# Changing a minibinder against RlpA

The target is RlpA, a probable endolytic peptidoglycan transglycosylase from bacteria, and the binder is a helical protein of 64 residues.

Target sequence: MSVPPSHRRPPALRSLVLLLGMAALAGCRTLGPPLPPEPPPAEGWSEEGIASWYGHPFHGRTTASGERYDMEAMTAAHQTLPFGTVLHVRNLENGLSTRVRINDRGPFVGGRILDLSRRAAREIDMIGPGTAPVRITVVESPAPVRCWHVQTGAFRDADNAHRREDQLRGLGWPVATVRGSDGVSRVFVGPYETRQEGDRAAERLDGLLMAC

Starting binder: MEKLIKYYLKQAEEFFPNEEVAKEVEKEYRETIRKAEEAGEPLTAMMIEAAFLDVFEKVMKRNK

Predicted complex (target, then binder):
């Protein structure tokens, strides 16, 4: 007698879900309460895996954080840690340690957890081997992000960036083009004060959500 | 990685009115990524963008 869950799945609800299926699911995400940001890992959080390092040809290119890669800065890429996270990195083969700040995403190669700047790799003596087993430990979490925007195009030709900007402005988006010192013009929609606002714009535009 | 690659490829699809040119970008971009992966390169977001920009410009110049 406690079995019939007929109130959970009436035919009308199923039909409504099908008719509004993708919209209802997207609507629940867009119309419901804001998704909470995933908390940064606590200080002391630790992971072990293989590290590698960036080669020289990438010096001066723009990382996923919007910061330029400086091979002499103490920085690294990690798949998921928030930008600005500071890690203690211990090379498990020789015991040498260094500290890096996360400013890029990846590496996207299985078994690797960290990609170091050239300088950071040199400090733990892994330039020659190319890779090393490491233990990484969070020693500082970044400040909360309070400004978000959506990258919707990246162009070396500034005229192409401005055409994209004009298209988006004509559709009513708040948009600006920024030319970086790397010679790349990037078209951003925003800014937004909350991640939720930025996520909605990024989904609509199929763009890359970034901190300002 | 595939989400990021698709982001850049959508830019090429929207930029080039000729579908064949956009497919040319996709073919060369994915081959560039595949070769980097086979060479053991770490393939960070920076490297994925750099590869796209290089291929995009190369294909654009070839099809002027």
């Amino acid at each position: 007698m406690s079995v019939p869950p007929s109130h959970r799945r009436p035919p009308a609800l199923r039909s409504l879900v099908l008719l509004l299926g993708m919209a209802a699911l997207a609507g629940c995400r867009t119309l419901g309460p804001p998704l909470p940001p995933e908390p940064p890992p606590a200080e002391g959080w630790s992971e072990e895996g293989i590290a590698s390092w960036y080669g020289h040809p990438f010096h001066g290119r723009t990382t996923a954080s919007g910061e330029r890669y400086d091979m002499e800065a103490m920085t690294a890429a990690h798949q998921t840690l928030p930008f600005g996270t500071v890690l203690h990195v211990r090379n498990l083969e020789n015991g040498l340690s260094t500290r890096v700040r996360i400013n890029d995403r990846g590496p996207f190669v299985g078994g690797r957890i960290l990609d170091l700047s050239r300088r950071a790799a040199r400090e733990i003596d892994m330039i020659g081997p190319g890779t090393a087993p490491v233990r990484i430990t969070v020693v500082e979490s970044p400040a909360p992000v309070r400004c978000w925007h959506v990258q919707t195009g990246a162009f070396r030709d500034a005229d192409n960036a401005h055409r994209r900007e004009d298209q988006l402005r004509g559709l009513g988006w708040p948009v600006a083009t920024v030319r970086g010192s790397d010679g790349v013009s990037r078209v951003f929609v925003g800014p937004y004060e909350t991640r939720q606002e930025g996520d909605r714009a990024a989904e609509r535009l199929d763009g890359l959500l970034m901190a300002c | 990685m595939e989400k990021l690659i698709k982001y850049y490829l959508k830019q090429a699809e929207e930029f080039f009115p000729n579908e064949e040119v956009a497919k040319e970008v996709e073919k060369e971009y994915r081959e560039t990524i595949r070769k980097a992966e086979e060479a053991g390169e770490p393939l960070t977001a920076m490297m994925i963008e750099a590869a796209f920009l290089d291929v995009f410009e190369k294909v654009m110049k070839r099809n002027k």

The site spans strands, loops and a helix of the target. The binder's first helix lies along target residues 151–164 and 206–208, its loop at 40–44 meets the target loop around Phe108, and its third helix runs from target Tyr54 and Arg61 toward Arg156.

Nothing here is measured in a lab: the structures are models, and each effect is called from a computed assessment of the interface. Every mutant is compared with its parent, the best design so far.

## Gln11 to Met and Phe15 to Ile

Carrying Gln11 to Met and Phe15 to Ile, the binder is predicted to attach far less firmly. In the parent, Gln11 hydrogen-bonds to the backbone of target Ala154, while Phe15 rests against target Asn160. Methionine cannot replace that polar group, but the mutant has no reliable placement, and neither change can be singled out.

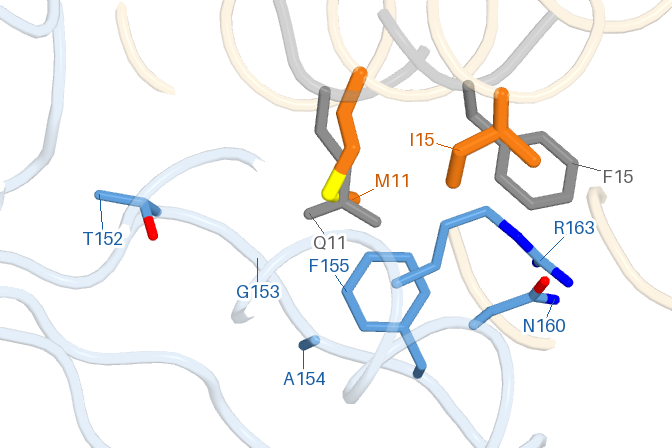
Gln11 to Met and Phe15 to Ile near target Ala154, Phe155 and Asn160, with old side chains gray, new ones orange and target residues blue. Each close-up shows one of several predicted models, with close polar atoms joined by dashes; the text follows the consensus of the predictions, so the two can differ.

## Met47 to Phe and Leu53 to Gly

Adding Met47 to Phe and Leu53 to Gly should make binding much weaker. Met47 contacts target Phe58, and Leu53 covers target Ala154 and Val184. Glycine removes that cover and may loosen the helix, though the bulkier Phe47 could also contribute. The modelled binding mode becomes uncertain.

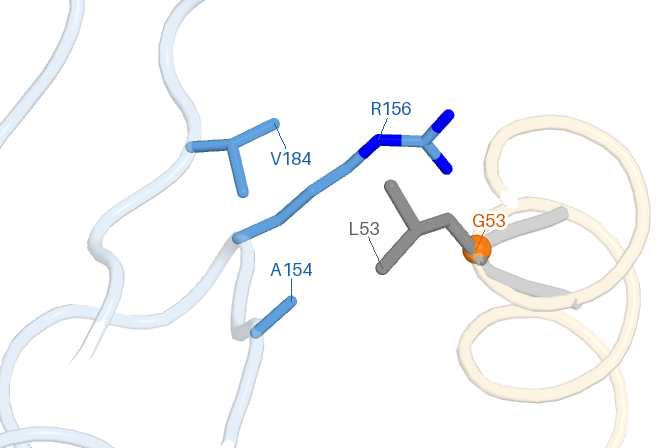
Leu53 to Gly, overlaid on the parent's pose, near target Ala154, Arg156 and Val184.

## Tyr8 to His

Tyr8 to His is predicted to make the binder more potent. Tyr8 only grazes target Gln151 and Leu208, and histidine makes no consistent contact. Elsewhere, binder Phe15 and Phe56 now meet target Phe155, and binder Glu49 hydrogen-bonds to target Gln151. The smaller ring perhaps lets the helices settle differently. This mutant becomes the parent.

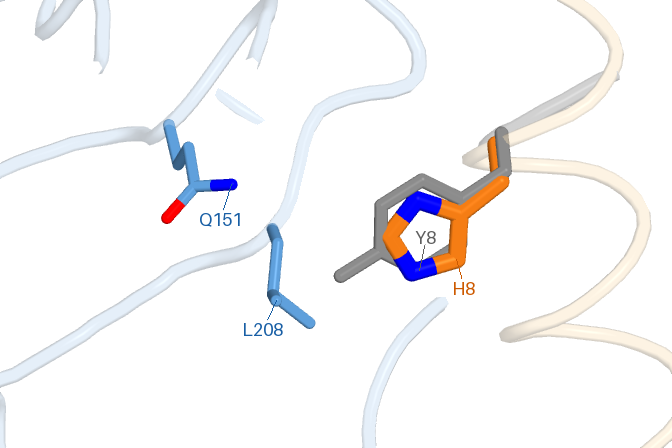
Tyr8 to His beside target Gln151 and Leu208.

## Met46 to Leu and Leu53 to Phe

With Met46 to Leu and Leu53 to Phe, the binder is expected to hold far less firmly. Met46 nestles among target Tyr54, Phe58, Arg61, Thr62, Thr63 and Tyr69. Branching there, or a large ring against target Ala154 and Val184, might spoil the fit, but the mutant's position is too uncertain to tell.

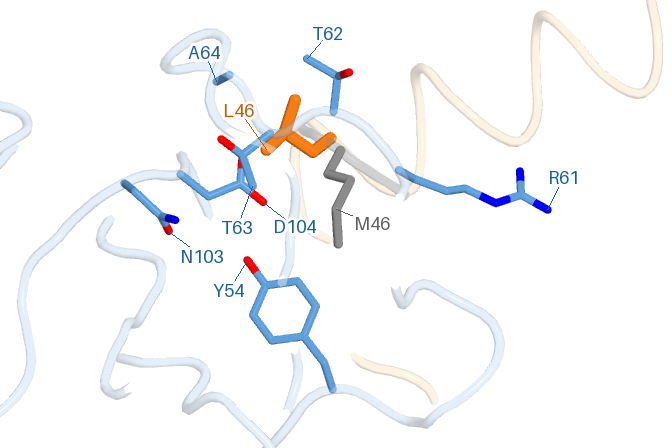
Met46 to Leu, overlaid on the parent's pose, among target Tyr54, Arg61, Thr62 and Thr63.

## Leu43 to Asp

Adding Leu43 to Asp should weaken binding. Leu43 touches target Val109 and makes a backbone hydrogen bond with target Phe108. Aspartate hydrogen-bonds to both backbones and forms a salt bridge with target Arg112, but sits close to target Asp115. Binder Gly40 also loses its bond to Arg112. Repulsion and the disturbed loop plausibly outweigh the new bridge.

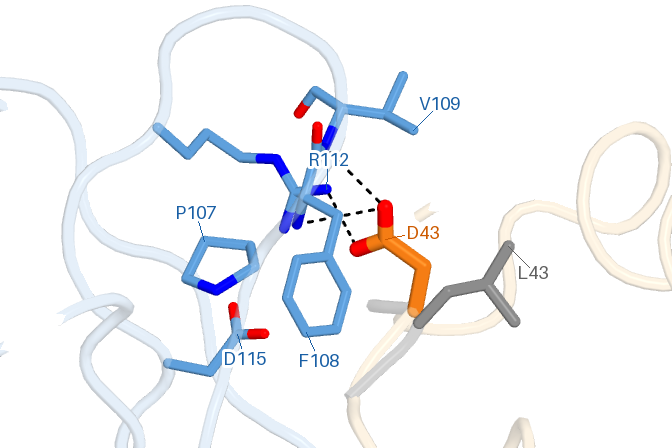
Leu43 to Asp near target Phe108, Val109, Arg112 and Asp115.

## Met46 to Leu

Met46 to Leu alone is predicted to leave the binder less potent. Leucine touches the same target residues as methionine, so the contacts do not explain the loss. A flexible, unbranched chain may simply fill this pocket better.

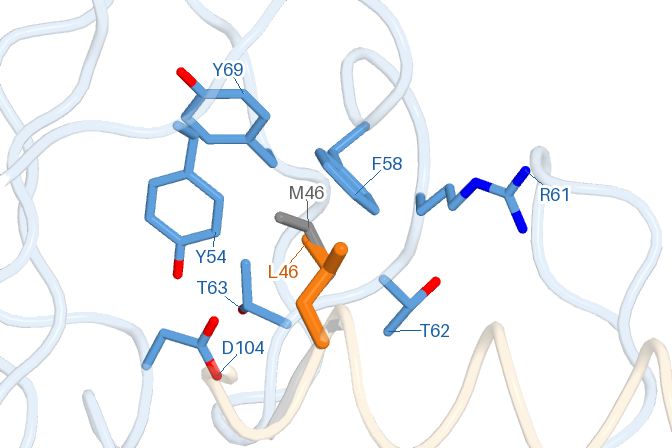
Met46 to Leu among target Tyr54, Phe58, Arg61 and Tyr69.

## Tyr7 to Lys

Carrying Tyr7 to Lys, the binder is predicted to attach much less firmly. Tyrosine hydrogen-bonds to both the side chain and backbone of target Gln151 and lies against target Gly207 and Leu208. Lysine keeps those last two neighbours and reaches target Asp206, but gives up Gln151, probably the costly loss. Binder Glu57 also leaves target Arg156.

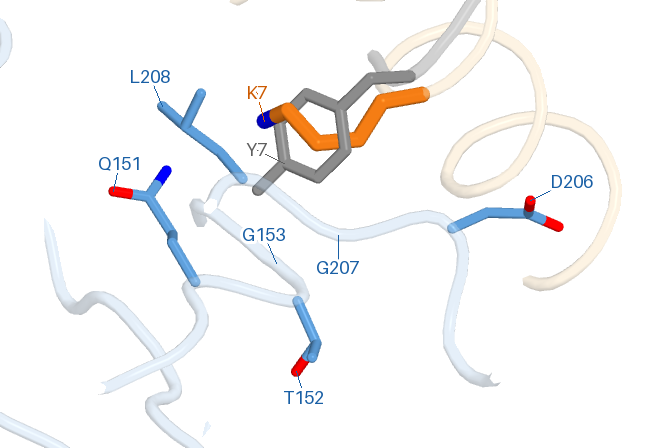
Tyr7 to Lys near target Gln151, Asp206, Gly207 and Leu208.

## Gln11 to Phe

Adding Gln11 to Phe should make binding far weaker, and the model no longer places the binder convincingly. A phenyl ring cannot make glutamine's hydrogen bond to target Ala154 and may crowd target Phe155. Like the Met11 mutant, this suggests a need for a polar side chain.

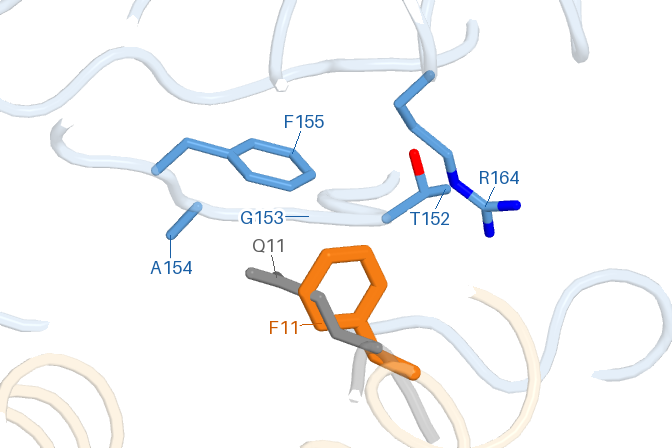
Gln11 to Phe beside target Ala154 and Phe155.

## Asp54 to Lys

Asp54 to Lys is predicted to render the binder far less potent. Aspartate forms salt bridges with target Arg61 and Arg156. The mutant has no dependable docking, but a positive charge between two arginines would likely turn attraction into repulsion.

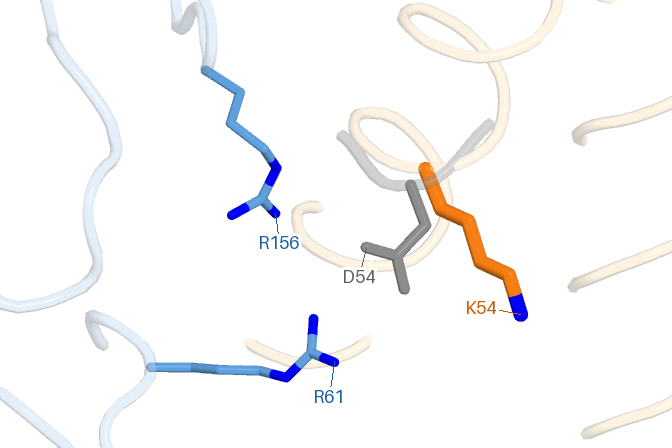
Asp54 to Lys with target Arg61 and Arg156.

## Tyr7 to Glu

With Tyr7 to Glu, the binder is expected to attach far less firmly, and its placement becomes unreliable. Glutamate lacks the ring that lies on target Leu208 and the hydroxyl that bonds with target Gln151. Since either charge does badly here, the loss of tyrosine itself is the likeliest cause.

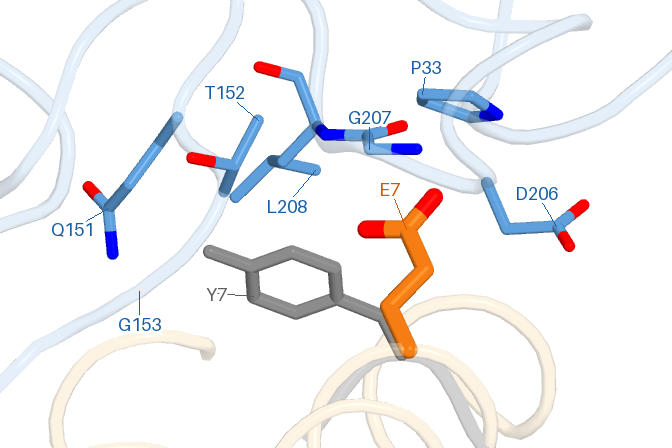
Tyr7 to Glu, overlaid on the parent's pose, near target Gln151, Asp206 and Leu208.

## Glu41 to Ile and Ala45 to Ile

Adding Glu41 to Ile and Ala45 to Ile should weaken binding. Binder position 41 stays marginal. Ile45 retains the backbone hydrogen bond with target Arg105 and adds contact with target Ala64 and Phe108. However, binder Phe15 loses target Phe155, and binder Glu49 approaches the like-charged target Asp182. These shifts may offset the extra packing, with either change responsible.

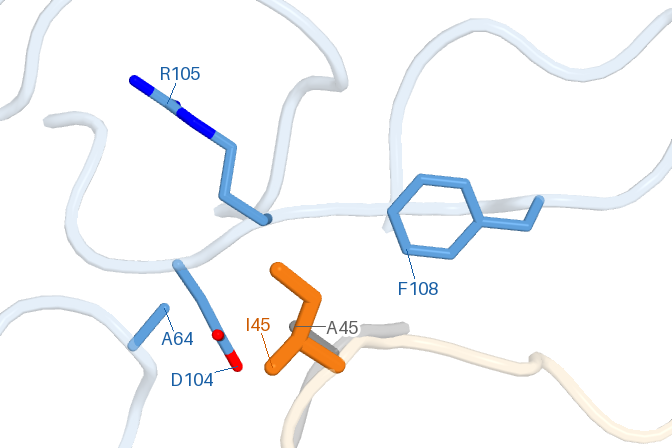
Ala45 to Ile near target Ala64, Arg105 and Phe108.

## Gln11 to Ile and Met46 to Leu

Gln11 to Ile with Met46 to Leu is predicted to make the binder much less potent. Ile11 lies against target Thr152, Gly153 and Phe155 without the bond to Ala154, and Leu46 loses target Tyr54. Binder Tyr7 and Glu49 each lose a hydrogen bond to target Gln151. The drop exceeds that of Leu46 alone, suggesting again that nonpolar contact cannot replace the glutamine's bond.

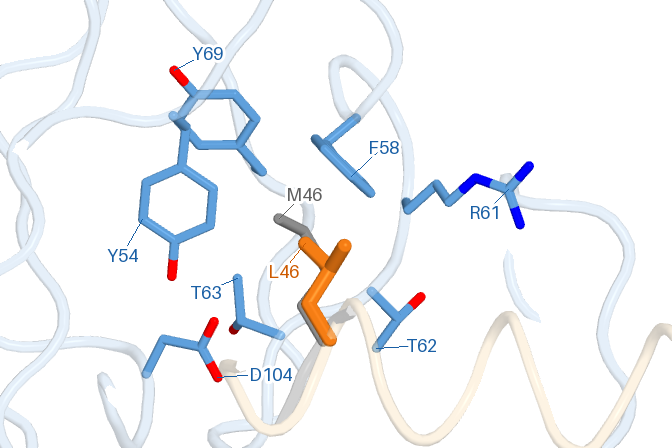
Met46 to Leu with target Tyr54, Phe58, Thr63 and Tyr69.

## Lys10 to Gln and Glu14 to Phe

Carrying Lys10 to Gln and Glu14 to Phe, the binder is predicted to hold far less firmly. Both salt bridges go, Lys10's with target Asp206 and Glu14's with target Arg164. Gln10 just brushes Asp206, while Phe14 leans on Arg164 and target Gln167. Binder Glu57 gains a bridge to target Arg156, but binder Phe56 leaves target Phe155. The lost charge pairs probably matter, though their shares are unknown.

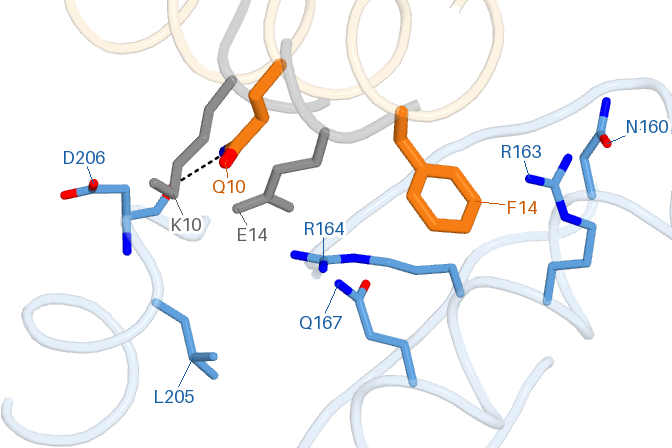
Lys10 to Gln and Glu14 to Phe near target Arg164, Gln167 and Asp206.

## Phe15 to Leu and Phe56 to Val

Adding Phe15 to Leu and Phe56 to Val should weaken binding greatly. Both rings meet target Phe155 in the parent. Leu15 still reaches it and target Asn160, but Val56 makes no lasting contact, and binder Tyr7 loses its bond to the backbone of target Gln151. Dismantling the aromatic cluster is a plausible cause, though neither change is isolated.

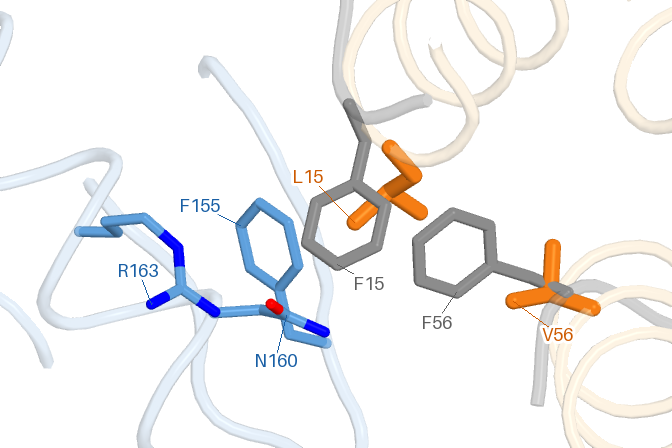
Phe15 to Leu and Phe56 to Val near target Phe155 and Asn160.

## Glu41 to Asn and Ala45 to Tyr

Glu41 to Asn with Ala45 to Tyr is predicted to make the binder more potent. Asn41, like glutamate, only skims target Val109 and Arg112. Tyr45 keeps the backbone bond with target Arg105, lies against target Thr63 and Ala64, and hydrogen-bonds to target Gln151. Binder Pro42 gains a backbone bond with target Phe108. Tyrosine's reach and polar tip could explain the gain, but Asn41 may contribute. Both changes pass into the new parent.

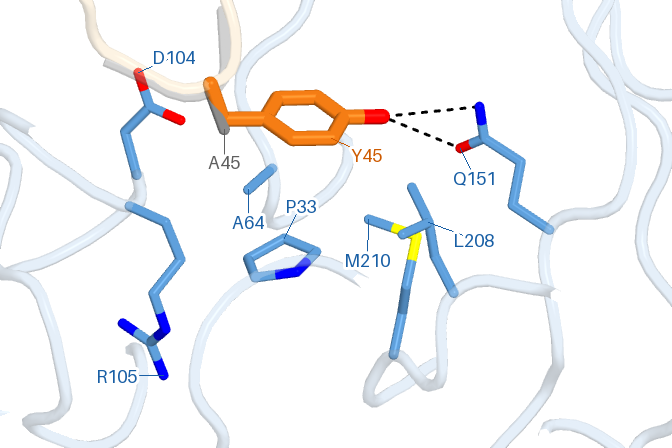
Ala45 to Tyr near target Ala64, Arg105 and Gln151.

## Lys3 to Tyr

Carrying Lys3 to Tyr, the binder is expected to attach about as firmly as before. Lysine hardly reaches the target, whereas tyrosine contacts target Gly32, Pro33 and Leu208. Binder Leu4 gains target Phe108, but binder Phe15 loses target Phe155. These effects may cancel, and the parent stays.

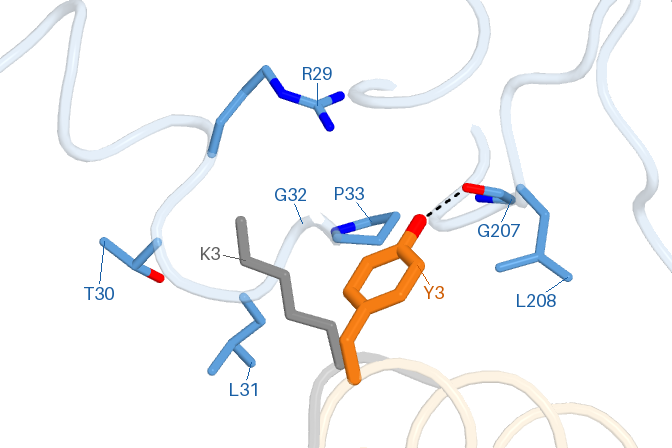
Lys3 to Tyr near target Gly32, Pro33 and Leu208.

## The final design and what RlpA wants

The best design carries Tyr8 to His, Glu41 to Asn and Ala45 to Tyr. Its interface is confidently modelled, and it is predicted to bind far better than the starting binder.

Final binder: MEKLIKYHLKQAEEFFPNEEVAKEVEKEYRETIRKAEEAGNPLTYMMIEAAFLDVFEKVMKRNK

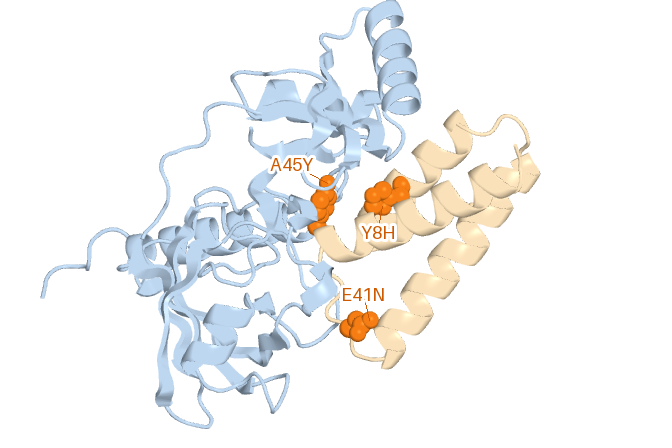
The final complex, with the target pale blue, the binder pale orange and the side chains that differ from the start as orange spheres.

On the binder's first helix, the predictions favor Tyr7 bonding to target Gln151, Gln11 bonding to the backbone of target Ala154, and histidine over tyrosine at position 8. On the third, they favor a flexible Met46 in the pocket by target Tyr54 and an acidic Asp54 facing target Arg156.

Paired changes give less certain support for binder Lys10 and Glu14 opposite target Asp206 and Arg164, Phe15 and Phe56 around target Phe155, Leu53 over target Val184, and Tyr45 reaching target Gln151 with Asn41 in the preceding loop.

The predictions disfavor charge at binder position 7, nonpolar residues at 11, aspartate at 43, leucine at 46 and lysine at 54. Extra contacts alone are a poor guide, since they can cost the hydrogen bonds and packing already in place.